The target is uS17, a protein of the small ribosomal subunit. The site on it combines the charged N-terminal segment, a proline-containing loop further along the chain, and parts of the neighbouring strands. The binder is an antibody Fv. All the structures and binding effects described here are computed, not measured.

Target sequence: MAEERNVRKVRVGKVVSDKMEKTVVVAVERKVPHALYNKPMVSTKRFKAHDENNECRIGDTVKIVETRPLSKDKCWRVVEILERQK

Starting design: VH: DVQLVESGGGLVQPGGSRKLSCAASGFTFKLYEMHWVRQAPEKGLEWVAYILDDGSMKYYADTVKGRFTISRDNPKNTLFLQMTSLRSEDTAMYYCAREYYGRDYGAYVMAVWGAGTTVTVSS VL: DIQLTQSPASLAVSLGQRVTISCRASESVLLRGKNWFQWYQQKPGQPPKLLIYAASFLQSGVPARFSGSGSGTDFSLNIHPVEEDDIAMYFCQQDLFAKWTFGGGTKLEIK

The two are predicted to dock like this:
């Protein structure tokens, strides 16, 4: 019986920096209701992600997947550009 | 059963070329990163090459960079190692290995290995 | 590249005894609270078999008489009690930053 590997962590976010060679910074937002302020609150985390072909541009919505560490700060890679900035 | 079977080894002259194959079965090949690892008769294990599940990234040991190319054909469940400019020090048993990600421990491990195929580079 | 130095290169012990194999890395392999470090067993005529991953976690199907310890640069593989089935080469391995290196190996024999 074959067992599939465990699913890696997947995140969707927006590219906020593409200045580095083969590396982008992806901002992933999470909306959290805040009852006291009667407004949604946003929690944002930034990830360095590998972009092998330098295809991502600032403002793109991308899917990133966890990978083994490629450097001290980079353990994600871009697997899909879901939407270009309009 | 999960299985990896290497083929394509044999005797080759220095400067020659050879393409190794690794046939995968018993698992969804396209979901897994793959390695080539070699072992010379008088030496230990030496990692050779690595390829992502979709083939988009490849890494090579410095000893083979520029001479060896790892590739995969996911529809055919096959991993390849194209070797060129072969030298006597490339003589070894060549293994393919499947990398497994264990989310519970967060580790990326070479847990499934083939039986290997021997390449002998000799005049 | 991170170099791994194993010791001893070979040893012979009696059945039932304890064996400790050491591996030292030239640089720390600890990153984000994990040691990027494995132990492998290779019996004659067979491919390598994963024993220990992340320094101290036992791979499925590996007997509990195997254990791993250490962190950063200094690691040990312990076998107790040693059985005849343990005659093999043992290799340490690191996999930090998509660069894989193995130790030189330790040959275990039974007296």
């Amino acid at each position: 019986m074959a067992e599939e590997r465990n699913v890696r962590k997947v995140r969707v976010g927006k590219v906020v920096s593409d200045k580095m060679e083969k590396t982008v910074v992806v901002a992933v937002e999470r909306k959290v209701p805040h009852a006291l302020y009667n407004k949604p609150m946003v929690s944002t985390k930034r990830f360095k992600a590998h972009d092998e072909n330098n295809e991502c541009r600032i403002g793109d919505t991308v899917k990133i997947v966890e990978t083994r560490p490629l450097s001290k700060d980079k353990c994600w890679r871009v697997v899909e550009i879901l939407e270009r900035q309009k | 059963d999960v299985q990896l079977v290497e083929s394509g080894g044999g005797l080759v002259q220095p400067g020659g070329s050879r393409k190794l194959s690794c046939a995968a079965s018993g698992f969804t090949f396209k979901l897994y990163e793959m390695h080539w690892v070699r072992q010379a008769p008088e030496k230990g294990l030496e990692w050779v090459a690595y390829i992502l599940d979709d083939g988009s990234m490849k890494y090579y040991a410095d000893t083979v960079k520029g001479r060896f190319t790892i590739s995969r054909d996911n529809p055919k469940n096959t991993l390849f190692l194209q070797m060129t400019s072969l030298r006597s020090e490339d003589t070894a048993m060549y293994y393919c290995a499947r990398e497994y990600y264990g989310r519970d421990y967060g580790a990326y491990v070479m847990a499934v290995w083939g039986a290997g195929t021997t390449v002998t580079v000799s005049s | 590249d991170i170099q791994l130095t194993q010791s001893p290169a070979s040893l012979a012990v009696s059945l039932g005894q304890r064996v400790t194999i050491s591996c030292r890395a030239s640089e720390s392999v600890l990153l984000r609270g994990k040691n990027w470090f494995q132990w492998y067993q290779q019996k004659p005529g067979q491919p390598p078999k994963l024993l220990i991953y992340a320094a101290s976690f036992l791979q499925s199907g590996v007997p509990a008489r195997f254990s791993g310890s250490g962190s950063g640069t200094d690691f040990s593989l312990n076998i107790h009690p040693v059985e005849e089935d343990d005659i093999a080469m043992y290799f340490c391995q690191q996999d930090l930053f998509a660069k894989w290196t193995f130790g030189g190996g330790t040959k275990l024999e039974i007296k």

Binder residues are marked HC (heavy chain) or LC (light chain), and unmarked residues belong to the target. Numbering runs sequentially along each chain, not by an antibody scheme.

At the start, acidic binder side chains form salt bridges with the target's Arg5, Arg8, Arg68 and Arg77, while aromatic ones gather around the loop from Thr67 to Lys72. This design is the first lead, and each candidate is built on the current lead and compared with it.

## Candidate 1: HC Tyr108

Once histidine is introduced in place of HC Tyr108, the predicted interaction weakens, and the change is dropped. This CDR-H3 tyrosine lies against Thr67 and Arg68 and hydrogen-bonds to their backbone. The smaller, more polar histidine may cover that stretch less well, but the variant cannot be placed reliably enough to tell.

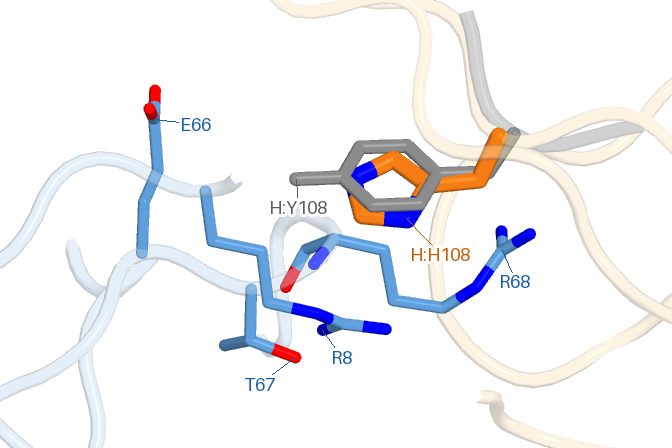
Histidine (orange) in place of HC Tyr108 (gray), with the target's Arg8, Glu66, Thr67 and Arg68 in blue. Dashes in these pictures mark polar contacts in a single prediction; the text goes by what most predictions agree on, which may be fewer bonds.

## Candidate 2: HC Asp53 and Tyr101

With proline in place of HC Asp53 and asparagine in place of HC Tyr101, the binder's modelled hold is stronger, making this the current lead. In CDR-H2, proline gives up salt bridges to Arg5 and Arg77. In CDR-H3, asparagine trades packing against Arg8 and a hydrogen bond to Glu66 for a backbone hydrogen bond to Arg8.

HC Gly102 and HC Tyr108 also gain bonds to Arg8, while CDR-H1 loses contacts with Arg5 and HC Arg103 approaches the like-charged Lys9. A better fit around Arg8 may outweigh the losses, though neither change can be credited alone.

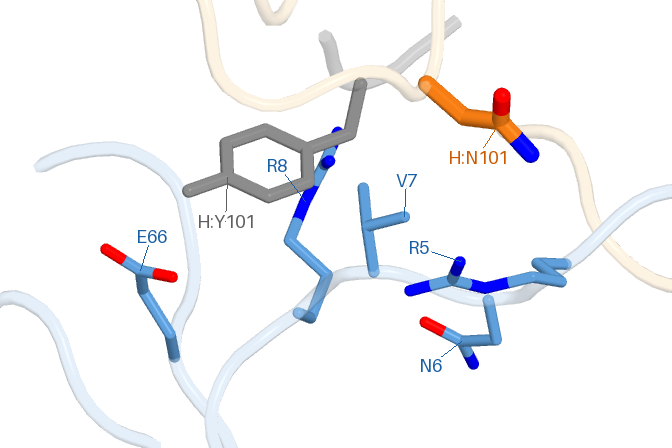
Asparagine in place of HC Tyr101, with the target's Arg5 to Arg8 and Glu66.

## Candidate 3: HC Tyr59

The variant with arginine in place of HC Tyr59 is predicted to bind more tightly than the current lead, and replaces it. The CDR-H2 tyrosine only grazes Leu70, whereas the long, positive arginine forms a salt bridge with Glu52. That pairing is the likeliest source of the gain. Elsewhere, HC Met57 settles against Leu70 and HC Thr28 bonds to Glu4, although the recently gained hydrogen bonds to Arg8 disappear.

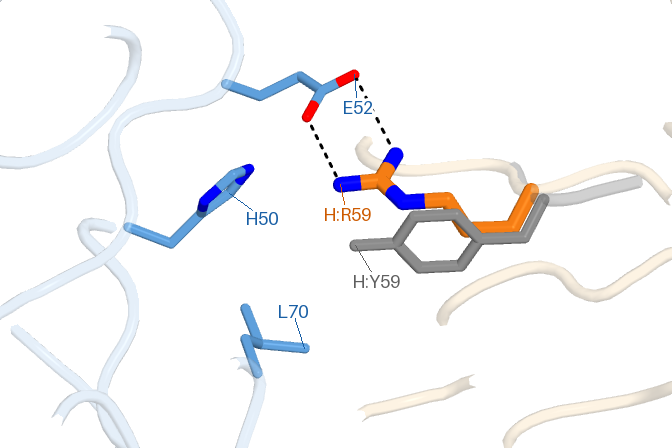
Arginine in place of HC Tyr59, with the target's His50, Glu52 and Leu70.

## Candidate 4: HC Ser56

With threonine in place of HC Ser56, computed affinity is maintained, and the lead keeps its serine. Both side chains sit in CDR-H2 at the fringe of Glu52 and Arg77, so the extra methyl group seems to find little to do.

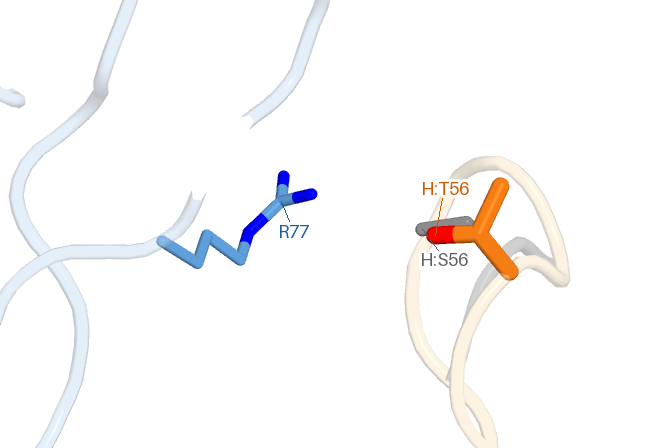
Threonine in place of HC Ser56, with the target's Arg77.

## Candidate 5: HC Tyr100 and Tyr108

The predicted outcome of glutamine in place of HC Tyr100 and tryptophan in place of HC Tyr108 is no real change in binding, and neither is kept. Glutamine loses only a faint contact with Glu3. Tryptophan preserves the packing against Thr67 and Arg68 and the backbone bond to Arg68, and spreads onto Arg8 and Glu66, while HC Thr28 loses a bond to Glu4. A large aromatic ring appears acceptable here, but wider contact brings no net gain in this pair.

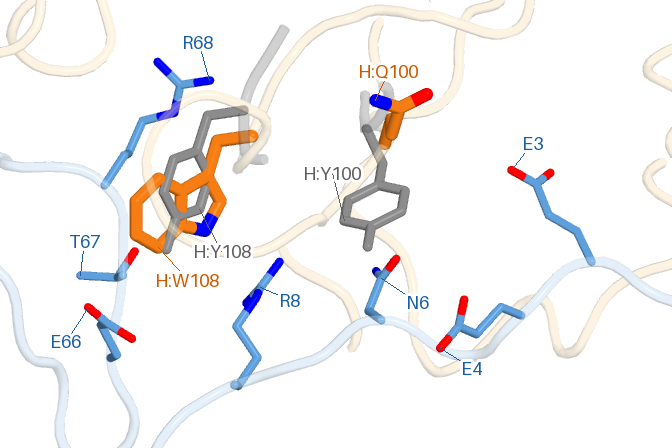
Tryptophan in place of HC Tyr108 and glutamine in place of HC Tyr100, with target residues including Glu3, Arg8 and Glu66 to Arg68.

## Candidate 6: HC Thr28 and Tyr32

Against the current lead, alanine in place of HC Thr28 and arginine in place of HC Tyr32 keep predicted affinity at baseline, so the lead stands. Both lie in CDR-H1. Alanine loses the hydroxyl's bond to Glu4 but rests against that residue and retains the backbone bond. Arginine turns a marginal contact into a salt bridge with Glu4. The effects may cancel, or a bridge to a probably flexible terminus may be worth little.

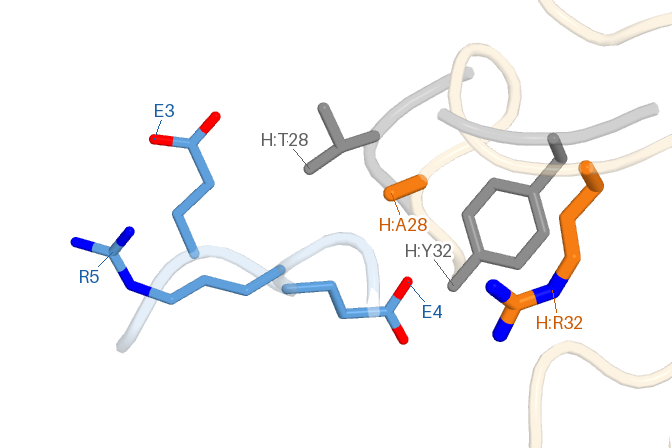
Arginine in place of HC Tyr32 and alanine in place of HC Thr28, with the target's Glu3, Glu4 and Arg5.

## Candidate 7: HC Leu31 and LC Phe97

Once glycine is introduced in place of HC Leu31 and tyrosine in place of LC Phe97, the modelled interaction persists much as before. Neither change is carried forward. Glycine gives up packing against Glu4 and merely brushes Arg5. In CDR-L3, tyrosine covers Pro69 through Lys72 just as phenylalanine does, which suggests that the shared ring is what counts.

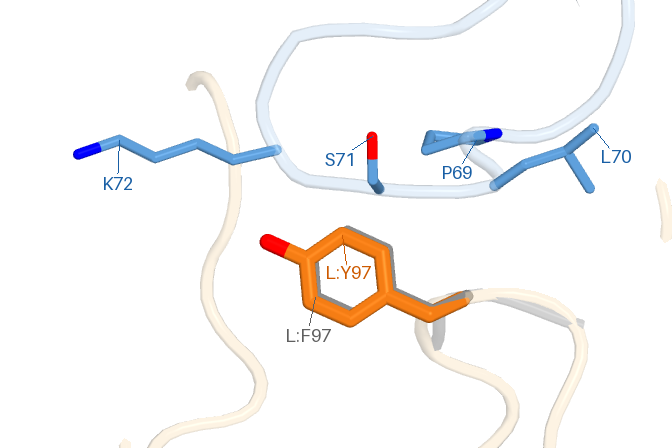
Tyrosine in place of LC Phe97, with the target's Pro69, Leu70, Ser71 and Lys72.

## Candidate 8: HC Thr28

In the variant with methionine in place of HC Thr28, the binder's predicted hold is unchanged, as is the lead. Hydrogen bonds to Glu4 give way to packing against Glu3, so those bonds look dispensable.

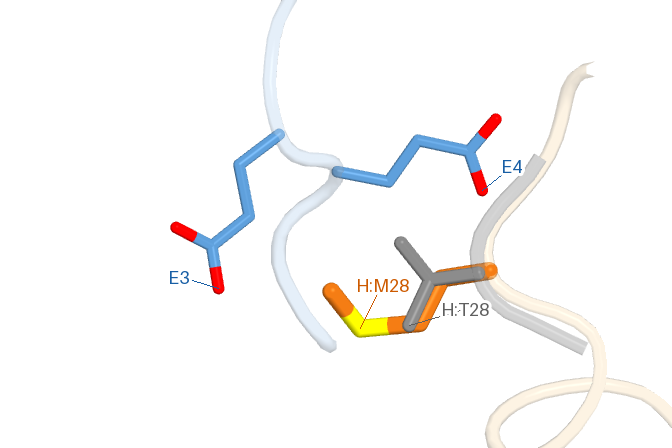
Methionine in place of HC Thr28, with the target's Glu3 and Glu4.

## Candidate 9: HC Arg103 and LC Leu31

The variant with tyrosine in place of HC Arg103 and proline in place of LC Leu31 is expected to bind far less tightly than the current lead, and is discarded. Neither residue at HC position 103 makes a lasting target contact. In CDR-L1, proline loses the leucine's nonpolar contact with Pro69 and may also distort the loop. Added packing of LC Asp95 against Arg68 does not compensate. The light-chain change is the likelier cause, though it is not tested alone.

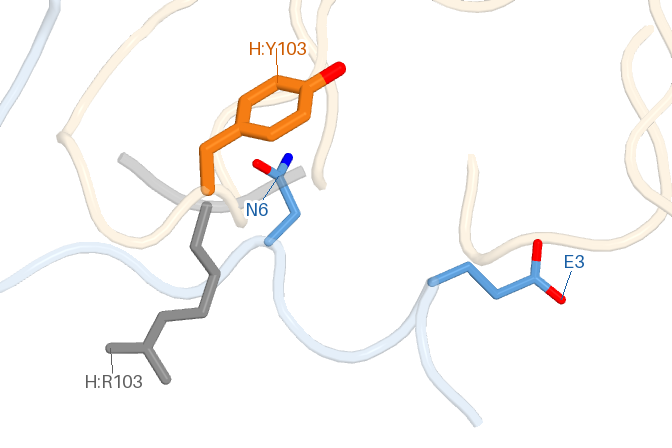
Tyrosine in place of HC Arg103, with the target's Glu3 and Asn6.

## Candidate 10: HC Tyr100 and Tyr108

With lysine in place of HC Tyr100 and aspartate in place of HC Tyr108, computed affinity falls sharply, and the lead stays. No dependable bound arrangement emerges, so only the old contacts can guide us. HC Tyr100 hardly reaches Glu3, whereas HC Tyr108 lies across Thr67 and Arg68. Exchanging that broad ring for a short, charged group plausibly does most of the harm, even with a target arginine nearby.

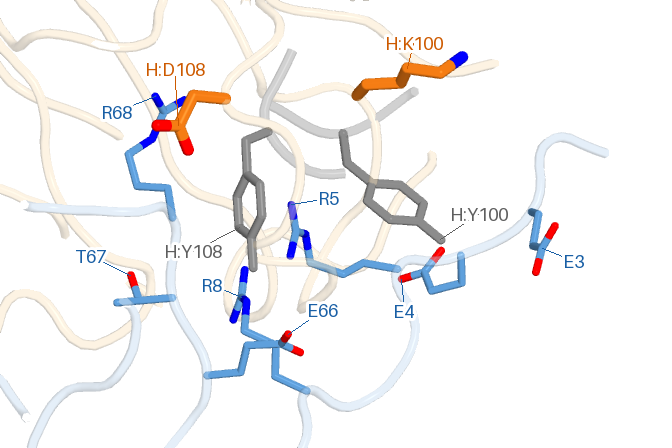
Aspartate in place of HC Tyr108 and lysine in place of HC Tyr100, laid onto the earlier design's pose, with target residues including Glu3, Arg8, Thr67 and Arg68.

## Candidate 11: HC Leu31 and LC Trp36

The outcome of alanine in place of HC Leu31 and methionine in place of LC Trp36 is a large predicted loss of binding, and both are dropped. Alanine exchanges packing against Glu4 for a backbone bond to Arg8. Methionine, in the framework, still meets Pro69, but LC Phe97 no longer does, and HC Thr28 loses a bond to Glu4. Since candidate 7 tolerates losing the same leucine, suspicion falls on removing the tryptophan, whose bulk may organize the surface around Pro69.

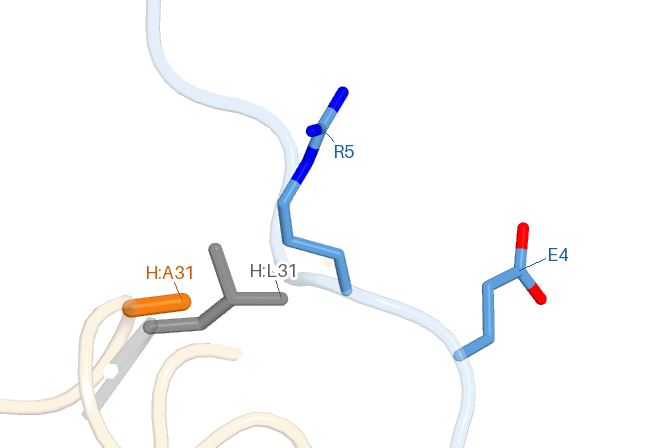
Alanine in place of HC Leu31, with the target's Glu4 and Arg5.

## Candidate 12: HC Tyr32 and LC Phe97

Relative to the current lead, asparagine in place of HC Tyr32 and glycine in place of LC Phe97 greatly lower modelled affinity, so neither is kept. Asparagine forfeits only glancing contacts with Glu3 and Glu4, but glycine removes the ring that spans Pro69 through Lys72. The binder shifts on the target, losing hydrogen bonds from LC Arg32 to the Lys72 backbone and from HC Thr28 to Glu4. The missing light-chain ring is the more probable cause.

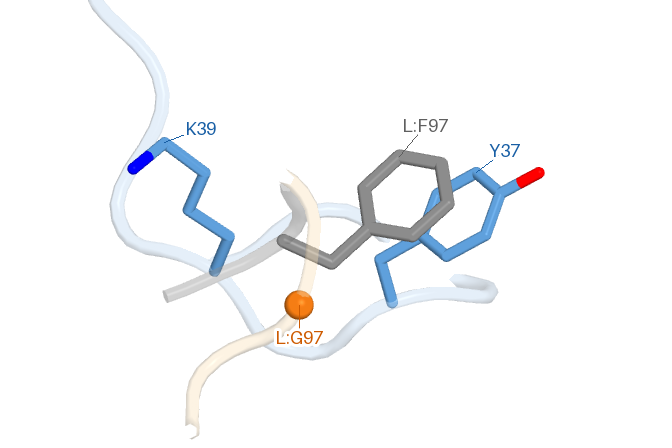
Glycine in place of LC Phe97, with the old binder laid onto the new pose and the target's Tyr37 and Lys39 drawn.

## Candidate 13: HC Arg103 and LC Asp95

Once glycine is introduced in place of HC Arg103 and proline in place of LC Asp95, the predicted interaction weakens severely. The lead is retained. HC Arg103 has no stable partner, but LC Asp95, in CDR-L3, holds Arg68 through both a salt bridge and a backbone hydrogen bond. Proline has no charge and constrains the backbone, so it could disrupt both, while glycine might loosen CDR-H3. The variant's placement is too uncertain to confirm either idea.

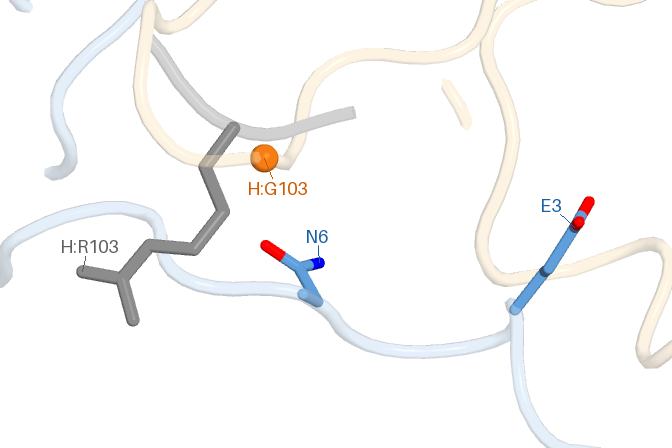
Glycine in place of HC Arg103, with the target's Glu3 and Asn6.

## Candidate 14: HC Arg59 and Tyr100

With leucine in place of HC Arg59 and tryptophan in place of HC Tyr100, the binder's computed hold is weaker, and the pair is set aside. Leucine loses the salt bridge to Glu52 and finds no substitute. Tryptophan, skimming Glu3 and Arg5, stays about as peripheral as the tyrosine. Read alongside candidate 3, this supports a real contribution from the Glu52 bridge.

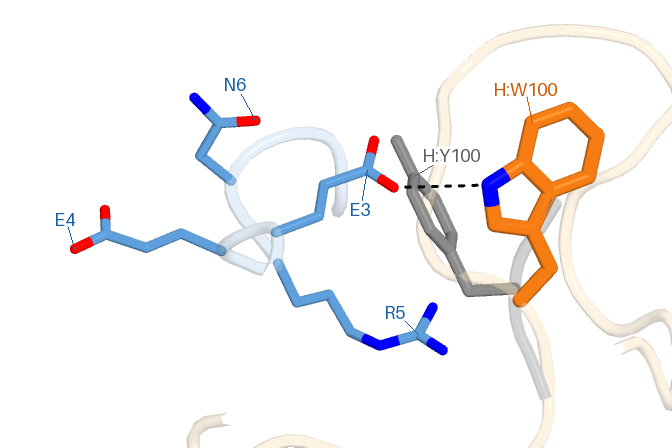
Tryptophan in place of HC Tyr100, with the target's Glu3 to Asn6.

## Candidate 15: HC Phe27 and Glu33

The variant with tyrosine in place of HC Phe27 and isoleucine in place of HC Glu33 is predicted to bind much less tightly than the current lead, and goes no further. Within CDR-H1, the phenylalanine scarcely meets Glu4, while the glutamate forms a salt bridge with Arg8. Nonpolar isoleucine cannot supply that charge, which probably explains the loss, although there is no trustworthy structure of the new complex.

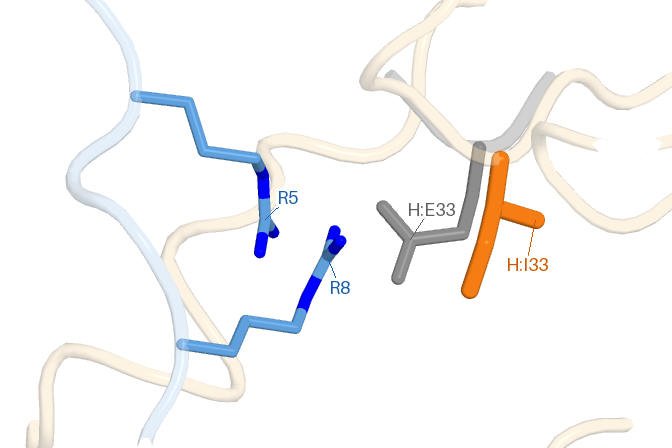
Isoleucine in place of HC Glu33, laid onto the earlier design's pose, with the target's Arg5 and Arg8.

## Candidate 16: HC Leu31 and Leu52

With aspartate in place of HC Leu31 and valine in place of HC Leu52, predicted affinity increases, and this becomes the current lead. Aspartate abandons the packing against Glu4 and only brushes Asn6. Valine, in CDR-H2, rests against Arg77 as leucine does. HC Asn101 regains its backbone bond to Arg8, and HC Thr28 loses a bond to Glu4. The changed residues' own contacts do not explain the gain; the target's N-terminal segment may simply settle more favorably.

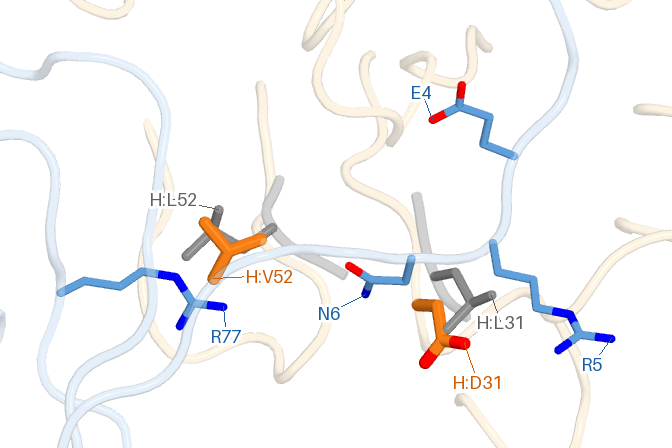
Aspartate in place of HC Leu31 and valine in place of HC Leu52, with the target's Glu4, Arg5, Asn6 and Arg77.

## The resulting design

Candidate 16 is the best overall, with a confidently modelled interface and far better predicted binding than the start. It carries five changes: HC Asp31, HC Val52, HC Pro53, HC Arg59 and HC Asn101.

Final sequence: VH: DVQLVESGGGLVQPGGSRKLSCAASGFTFKDYEMHWVRQAPEKGLEWVAYIVPDGSMKRYADTVKGRFTISRDNPKNTLFLQMTSLRSEDTAMYYCAREYNGRDYGAYVMAVWGAGTTVTVSS VL: DIQLTQSPASLAVSLGQRVTISCRASESVLLRGKNWFQWYQQKPGQPPKLLIYAASFLQSGVPARFSGSGSGTDFSLNIHPVEEDDIAMYFCQQDLFAKWTFGGGTKLEIK

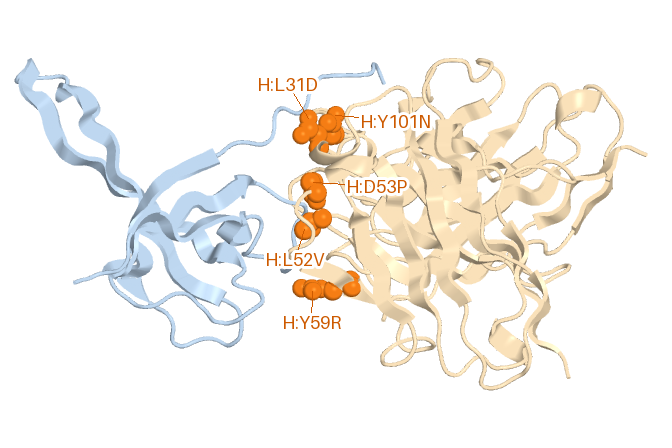
The whole final complex, with the target pale blue, the binder pale orange and the side chains that differ from the start as orange spheres.

## What this target wants

The predictions favor acidic partners for the target's arginines: HC Glu33 for Arg8, HC Asp54 for Arg77, and HC Glu99 with LC Asp95 for Arg68. They also favor arginine at HC position 59, facing Glu52, the only gain traced to a single change. In the best design, the CDR-H3 backbone from HC Tyr100 to HC Gly102 also hydrogen-bonds to Arg8.

Around the Thr67 to Lys72 loop, they favor large aromatic and nonpolar side chains: tyrosine or tryptophan at HC position 108, phenylalanine or tyrosine at LC position 97, LC Leu31 and LC Trp36 against Pro69, and LC Trp100 against Arg68. HC positions 28 and 56 accept the changes tried, and contacts with Glu3 and Glu4 seem to offer little.

Most losses come from paired changes, so individual blame is an inference. With that caution, the predictions argue against shrinking the aromatics around the target's loop, placing proline at LC position 31 or 95, or removing the charges that face Arg8, Glu52 and Arg68.